Engineer: The target is the hydrogenase maturation peptidase HycI from unclassified Candidatus Bathyarchaeota: MMDSSLELHDQLYAWLKGCQRLVVIGIGNPLRGDDAIGLKVIQKLSRKIPENVRLLECGVIPENYFSKIEEFKPTHVLMIDAAHLNGEAGASRLISIEEIAGTALSTHTLPLSFLAEIIKQNIGADVKLLGIQPESVEFKEGLSPKLQEASRKIADLVMKVIKESFQDTASNEIRAKRFSC

The starting minibinder is: MSDEEEIREIAENFDRDDEASFEELAAFAVRVFREKGAKEMLRLLAVASEAMEADDFEELLRRLAEALRRR

A model of the two together, with the target as the first chain:
Amino acid sequence: MMDSSLELHDQLYAWLKGCQRLVVIGIGNPLRGDDAIGLKVIQKLSRKIPENVRLLECGVIPENYFSKIEEFKPTHVLMIDAAHLNGEAGASRLISIEEIAGTALSTHTLPLSFLAEIIKQNIGADVKLLGIQPESVEFKEGLSPKLQEASRKIADLVMKVIKESFQDTASNEIRAKRFSC
Amino acid sequence: MSDEEEIREIAENFDRDDEASFEELAAFAVRVFREKGAKEMLRLLAVASEAMEADDFEELLRRLAEALRRR
Repeated sequence: MMDSSLELHDQLYAWLKGCQRLVVIGIGNPLRGDDAIGLKVIQKLSRKIPENVRLLECGVIPENYFSKIEEFKPTHVLMIDAAHLNGEAGASRLISIEEIAGTALSTHTLPLSFLAEIIKQNIGADVKLLGIQPESVEFKEGLSPKLQEASRKIADLVMKVIKESFQDTASNEIRAKRFSC
Repeated sequence: MSDEEEIREIAENFDRDDEASFEELAAFAVRVFREKGAKEMLRLLAVASEAMEADDFEELLRRLAEALRRR
């Protein structure tokens, strides 16, 4: 398998091609070790976000944020959560809506597959899960050292792709204006 | 009979050992979703959950997600 960082970057970039409005949802339990990973990634993204991107720190009950997601009218929704990927701690993968039920952790009160389907059907957004392999989900605060490093790397990668995706859109608009003159 | 009254009656007569009970409740929810949208479906599911055991409600939601994917 290729370097997972390069593969994830390319997958995210391809998926966000043409994206007009993005919601990023951090999911997890801060009292369950690495199950907090989605929250930690969102918290590291909190500055310098384009105005057509919305970050939601949803915790363990993401369905409570459905109205906020709907009001933003996203074209794309990215969920970030711990997942069983059968990989090394900190490994990450972009997971399609059809695969969420088989890979997401069951520590949440509502299946993420249900929320993803409702978002798709009612809002019409394309939904994917960025799953991150935990090392430990014991009852304690704080990420394992491996997941602390993974959170930083993943946040940097997601931010880079977001900037590239919306920078490309802006460049195309500038080029179009030049030709019309 | 209002949708709220109807779903409450279905949930109160729910039998976890009867596959038809799951099917009836899921079909009701799918119909509401398609006719009135996700917000109304979620409100009515909250009404149903008041008459159901938590494990049964979780299984209902799993089945409902699958049903919403079928076309």

Analyst: Every structure and binding outcome here is computed rather than measured.

Engineer: Weaker or stronger: the binder with phenylalanine 33 to tyrosine and leucine 68 to arginine?

Analyst: Weaker, by prediction. In the parent, Phe33 rests against target Ile118, Gln121 and Asn122, while Leu68 meets Glu117 and makes a backbone hydrogen bond to Gln121. The variant has no reliable placement. Both replacements are larger and more polar, and either might disturb that fit.

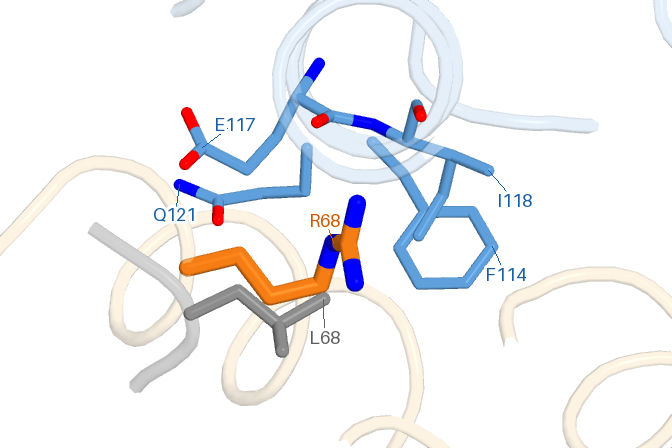
Leucine 68 to arginine, overlaid on the parent's pose near Glu117 and Gln121, with the old side chain gray, the new orange and target residues blue. Each close-up shows one of several predicted models, with close polar atoms joined by dashes; the text goes by what most predictions agree on, which may be fewer bonds.

Engineer: Should I expect alanine 38 to valine and alanine 65 to aspartate to leave binding intact, or change it?

Analyst: Change it for the worse, the prediction says. Ala38 sits against target Phe66 and Asn122, and Ala65 against Phe114. The new pose is uncertain, but a negative charge beside Phe114's ring and near Glu117 is a plausible cost. Val38 may also contribute.

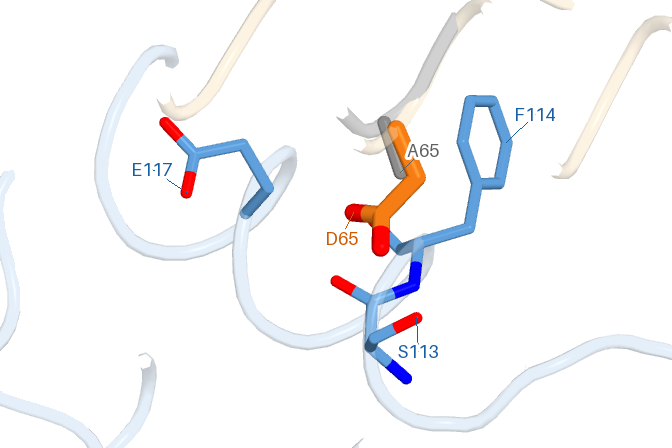
Alanine 65 to aspartate, overlaid on the parent's pose near target Ser113, Phe114 and Glu117.

Engineer: Is this binder improved by alanine 65 to phenylalanine and leucine 68 to valine?

Analyst: It appears not; predicted binding worsens, with no dependable pose. A ring may be too bulky where alanine meets target Phe114, and the shorter valine may lose Leu68's reach to Glu117.

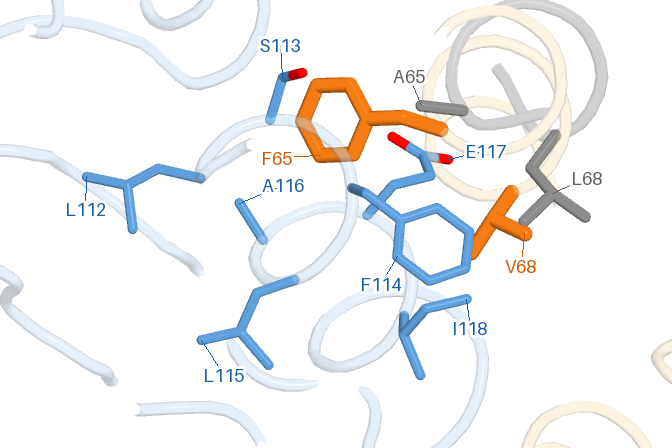
Alanine 65 to phenylalanine and leucine 68 to valine, overlaid on the parent's pose near target Phe114 and Glu117.

Engineer: Weaker or stronger with isoleucine 10 to leucine, alanine 65 to valine and arginine 71 to glutamine?

Analyst: Predicted stronger, so this becomes the parent. Val65 keeps alanine's contact with target Phe114, and binder Leu42 gains one with Phe66. Positions 10 and 71 make no lasting target contact before or after. Valine may add nonpolar surface without phenylalanine's bulk or aspartate's charge, though its effect isn't isolated.

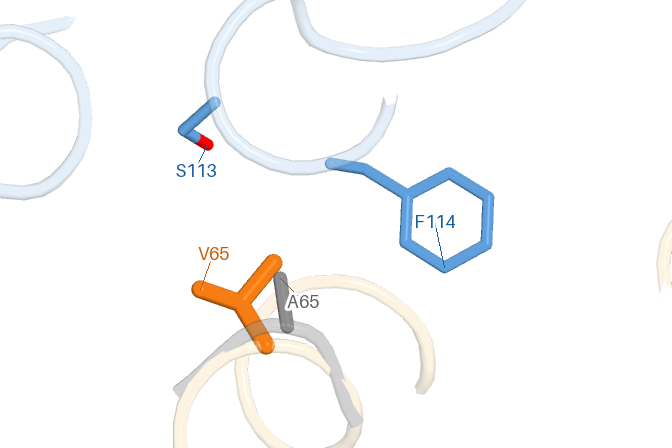
Alanine 65 to valine beside target Ser113 and Phe114.

Engineer: Would alanine 29 to glycine and arginine 70 to alanine change binding?

Analyst: They leave predicted binding about the same, and the parent stays. Neither position, in the second and fourth helices respectively, steadily touches the target in either form.

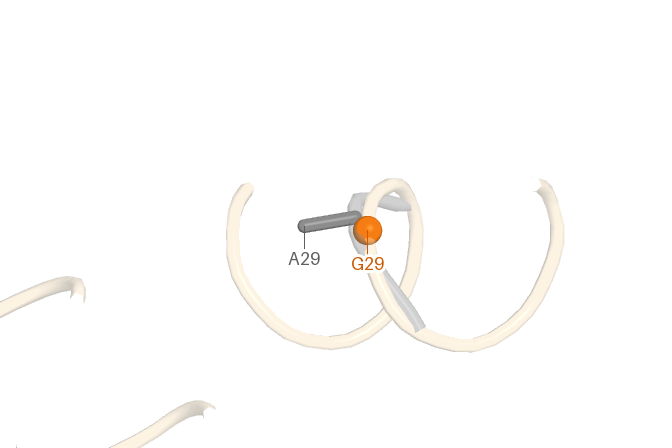
Alanine 29 to glycine, with no target residue close enough to draw.

Engineer: Is the binder improved by arginine 34 to glutamate and leucine 61 to lysine?

Analyst: It appears not; modelled binding worsens and the placement becomes uncertain. Arg34 only grazes target Gln121, whereas Leu61 lies against Pro111 and Phe114. Putting a charge on that nonpolar patch seems the likelier problem.

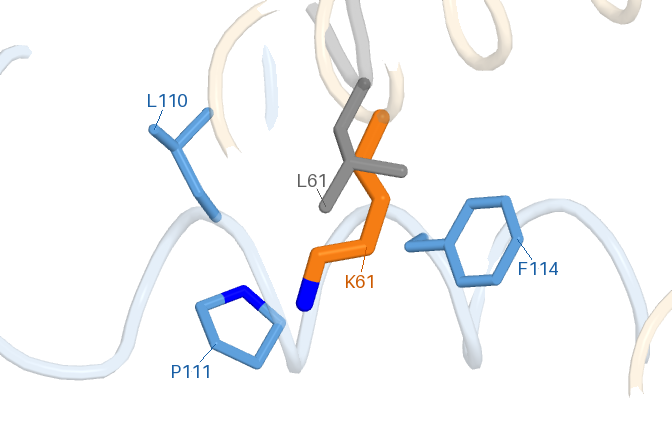
Leucine 61 to lysine near target Leu110, Pro111 and Phe114.

Engineer: Weaker or stronger with arginine 34 to tyrosine, leucine 42 to isoleucine and arginine 69 to histidine?

Analyst: Much weaker in the prediction, without a trustworthy pose. Beyond Arg34's light contact, the parent has Leu42 nestled against target Glu63, Phe66 and Phe114, and Arg69 in a salt bridge with Glu117. Isoleucine branches nearer the backbone and may fit poorly; histidine, short and mostly neutral, is unlikely to preserve the bridge.

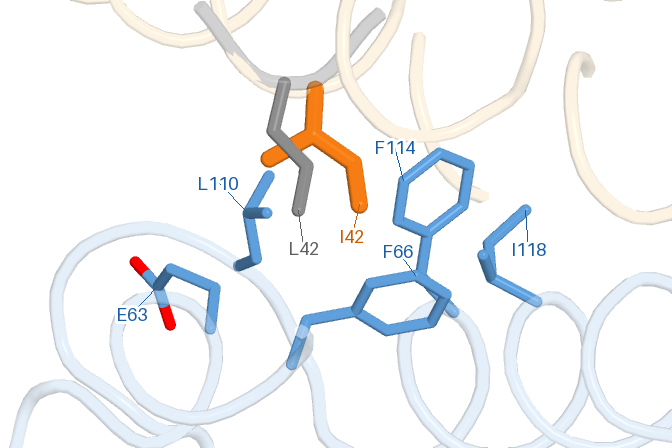
Leucine 42 to isoleucine among target Glu63, Phe66, Leu110, Phe114 and Ile118.

Engineer: What should I expect from leucine 42 to arginine and leucine 45 to methionine?

Analyst: A large predicted loss. Both leucines, a turn apart on the third helix, touch target Phe114. The variant can't be placed reliably, but arginine would push a charge into a largely hydrophobic site, perhaps costing more than nearby Glu63 repays. Methionine's share is unknown.

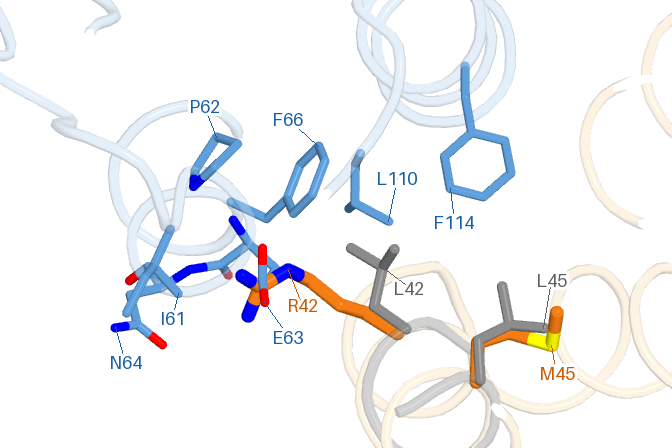
Leucine 42 to arginine and leucine 45 to methionine, overlaid on the parent's pose near target Glu63, Phe66 and Phe114.

Engineer: Do leucine 45 to valine and leucine 64 to proline improve it?

Analyst: It appears not; computed binding falls sharply and no clear pose emerges. These leucines meet target Phe114 from different helices. Valine has less reach, and proline, lacking a backbone amide hydrogen, could distort the fourth helix.

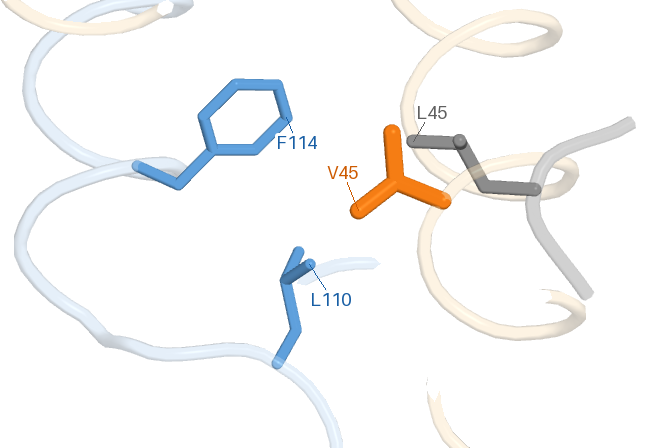
Leucine 45 to valine near target Leu110 and Phe114.

Engineer: Weaker or stronger with phenylalanine 33 to tyrosine, lysine 39 to arginine and arginine 69 to lysine?

Analyst: Predicted weaker, again with an uncertain pose. Lys39 only brushes target Ser67. Lys69 keeps the charge but may not reproduce arginine's pairing with Glu117. Tyr33, replacing the ring against Ile118, Gln121 and Asn122, again appears in a weaker variant, though never alone.

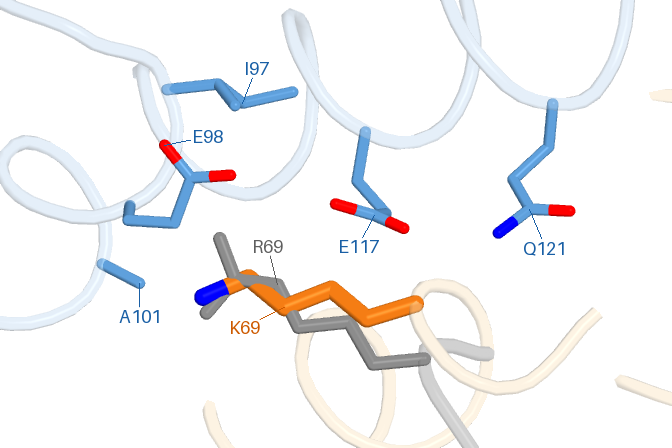
Arginine 69 to lysine, overlaid on the parent's pose near target Glu117 and Gln121.

Engineer: Should phenylalanine 33 to histidine and serine 49 to alanine leave binding intact, or change it?

Analyst: Change it for the better, as modelled, and both carry forward. His33 gives up phenylalanine's contacts with target Ile118 and Gln121 but hydrogen-bonds to Asn122. Position 49 goes from no steady contact to grazing Thr109, which binder Ala46 now touches. Met41 loses its packing against Phe114, as does Arg69 against Glu117. A compact polar ring may suit Asn122 better than phenylalanine or tyrosine.

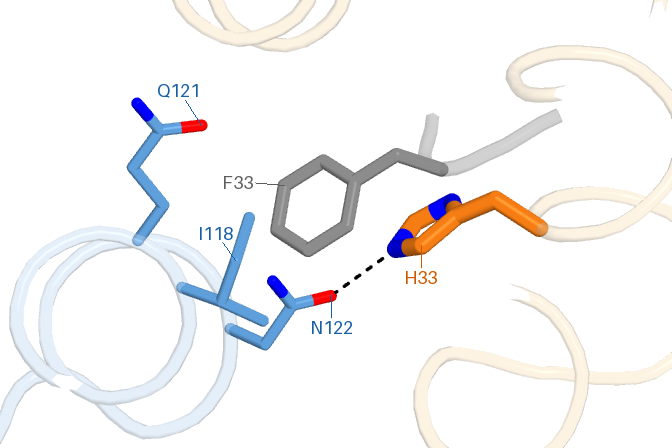
Phenylalanine 33 to histidine beside target Ile118, Gln121 and Asn122.

Engineer: Is the binder improved by lysine 39 to alanine and alanine 46 to asparagine?

Analyst: It appears so, with a large predicted gain, making this the parent. Position 39 skims target Phe66 and Ser67 either way, losing a faint contact with Asn64. Asn46 trades alanine's contact with Thr109 for packing and a hydrogen bond with Glu63. An amide donating to a carboxylate plausibly explains much of the gain.

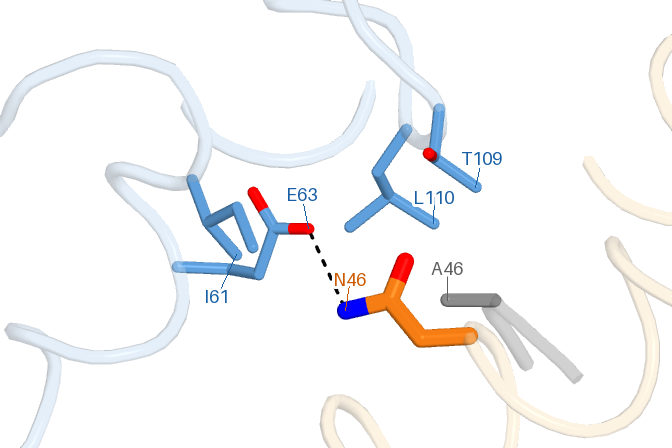
Alanine 46 to asparagine near target Ile61, Glu63, Thr109 and Leu110.

Engineer: Weaker or stronger with alanine 38 to proline and leucine 61 to threonine?

Analyst: Stronger by prediction, and both are kept. Ala38 in the parent touches target Phe66; Pro38 reaches Asn122 as well. Proline is often tolerated at a helix's start, as here. Thr61 retains Pro111 and Phe114 but releases Leu110, and binder Phe57 now meets Pro111, perhaps because threonine leaves room.

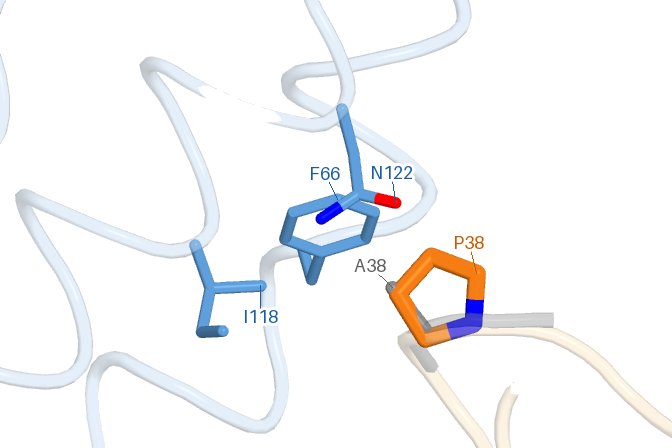
Alanine 38 to proline near target Phe66, Ile118 and Asn122.

Engineer: Would asparagine 46 to alanine and threonine 61 to leucine change binding?

Analyst: For the worse, in the model, so the parent stays. Ala46 loses the hydrogen bond to target Glu63 and only grazes Thr109 and Leu110. Leu61 touches Pro111 and Phe114 as threonine does, but binder Phe57 leaves Pro111. That fits both earlier explanations without separating them.

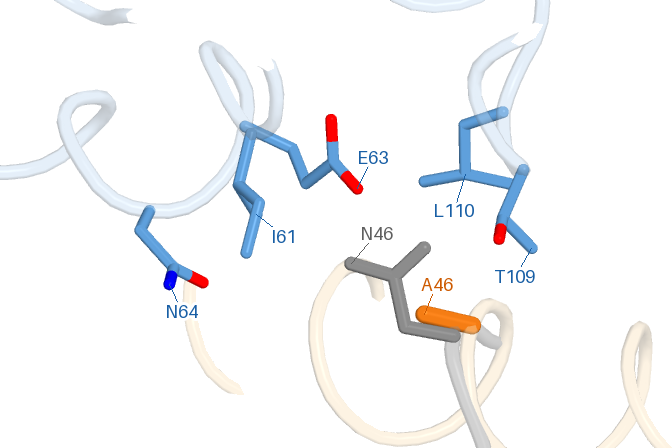
Asparagine 46 to alanine near target Glu63, Thr109 and Leu110.

Engineer: Is it improved by methionine 41 to arginine and leucine 42 to phenylalanine?

Analyst: It appears not; predicted binding worsens. Arg41 keeps methionine's contact with target Phe114 but loses Ile118. Phe42 keeps leucine's contacts and adds Leu115. Elsewhere, His33 gains Ile118, Val65 gains Ser113 and Leu68 gains Phe114, while packing is lost between Pro38 and Asn122, Asn46 and Glu63, and Phe57 and Pro111. Extra bulk or charge may shift the binder, so new contacts needn't mean a better fit.

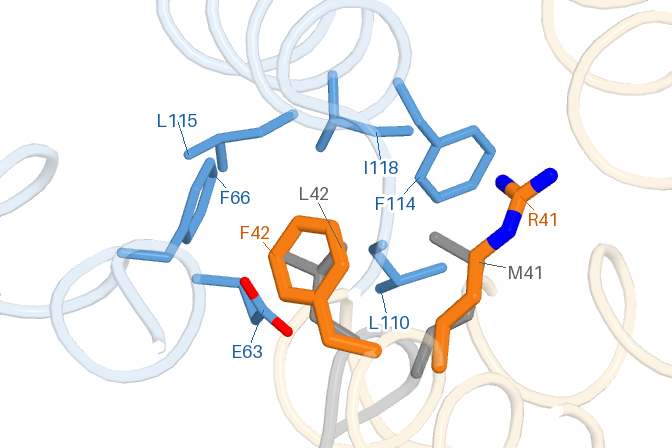
Leucine 42 to phenylalanine and methionine 41 to arginine near target Phe66, Phe114, Leu115 and Ile118.

Engineer: Which design is best overall?

Analyst: The parent carrying Leu10, His33, Pro38, Ala39, Asn46, Ala49, Thr61, Val65 and Gln71, predicted to bind far better than the start, with a confidently modelled interface: MSDEEEIRELAENFDRDDEASFEELAAFAVRVHREKGPAEMLRLLNVAAEAMEADDFEELTRRLVEALRRQ

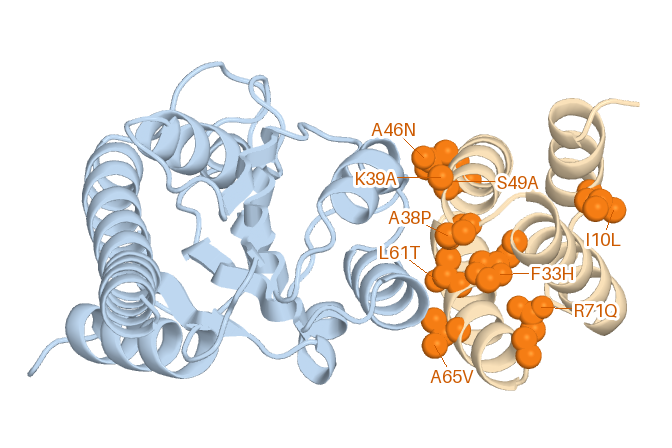
The final complex, with the target pale blue, the binder pale orange and side chains that differ from the start as orange spheres.

Engineer: What does this target want from a binder?

Analyst: The predictions favor a snug, uncharged cradle for target Phe114, built from binder Met41, Leu42, Leu45, Thr61, Leu64 and Val65. Leu42 also spans Phe66, Leu110 and Ile118, while Pro38 meets Phe66 and Phe57 covers Leu110 and Pro111. Around this core they favor matched polar partners: His33 for Asn122, Asn46 for Glu63 and Arg69 for Glu117.

Since mutations come in groups, individual effects remain inferences. The predictions discourage charges at binder positions 41, 42, 61 and 65, aromatic bulk at 42 or 65, tyrosine at 33, proline within the fourth helix, and replacing Leu42 or Arg69 even with similar residues.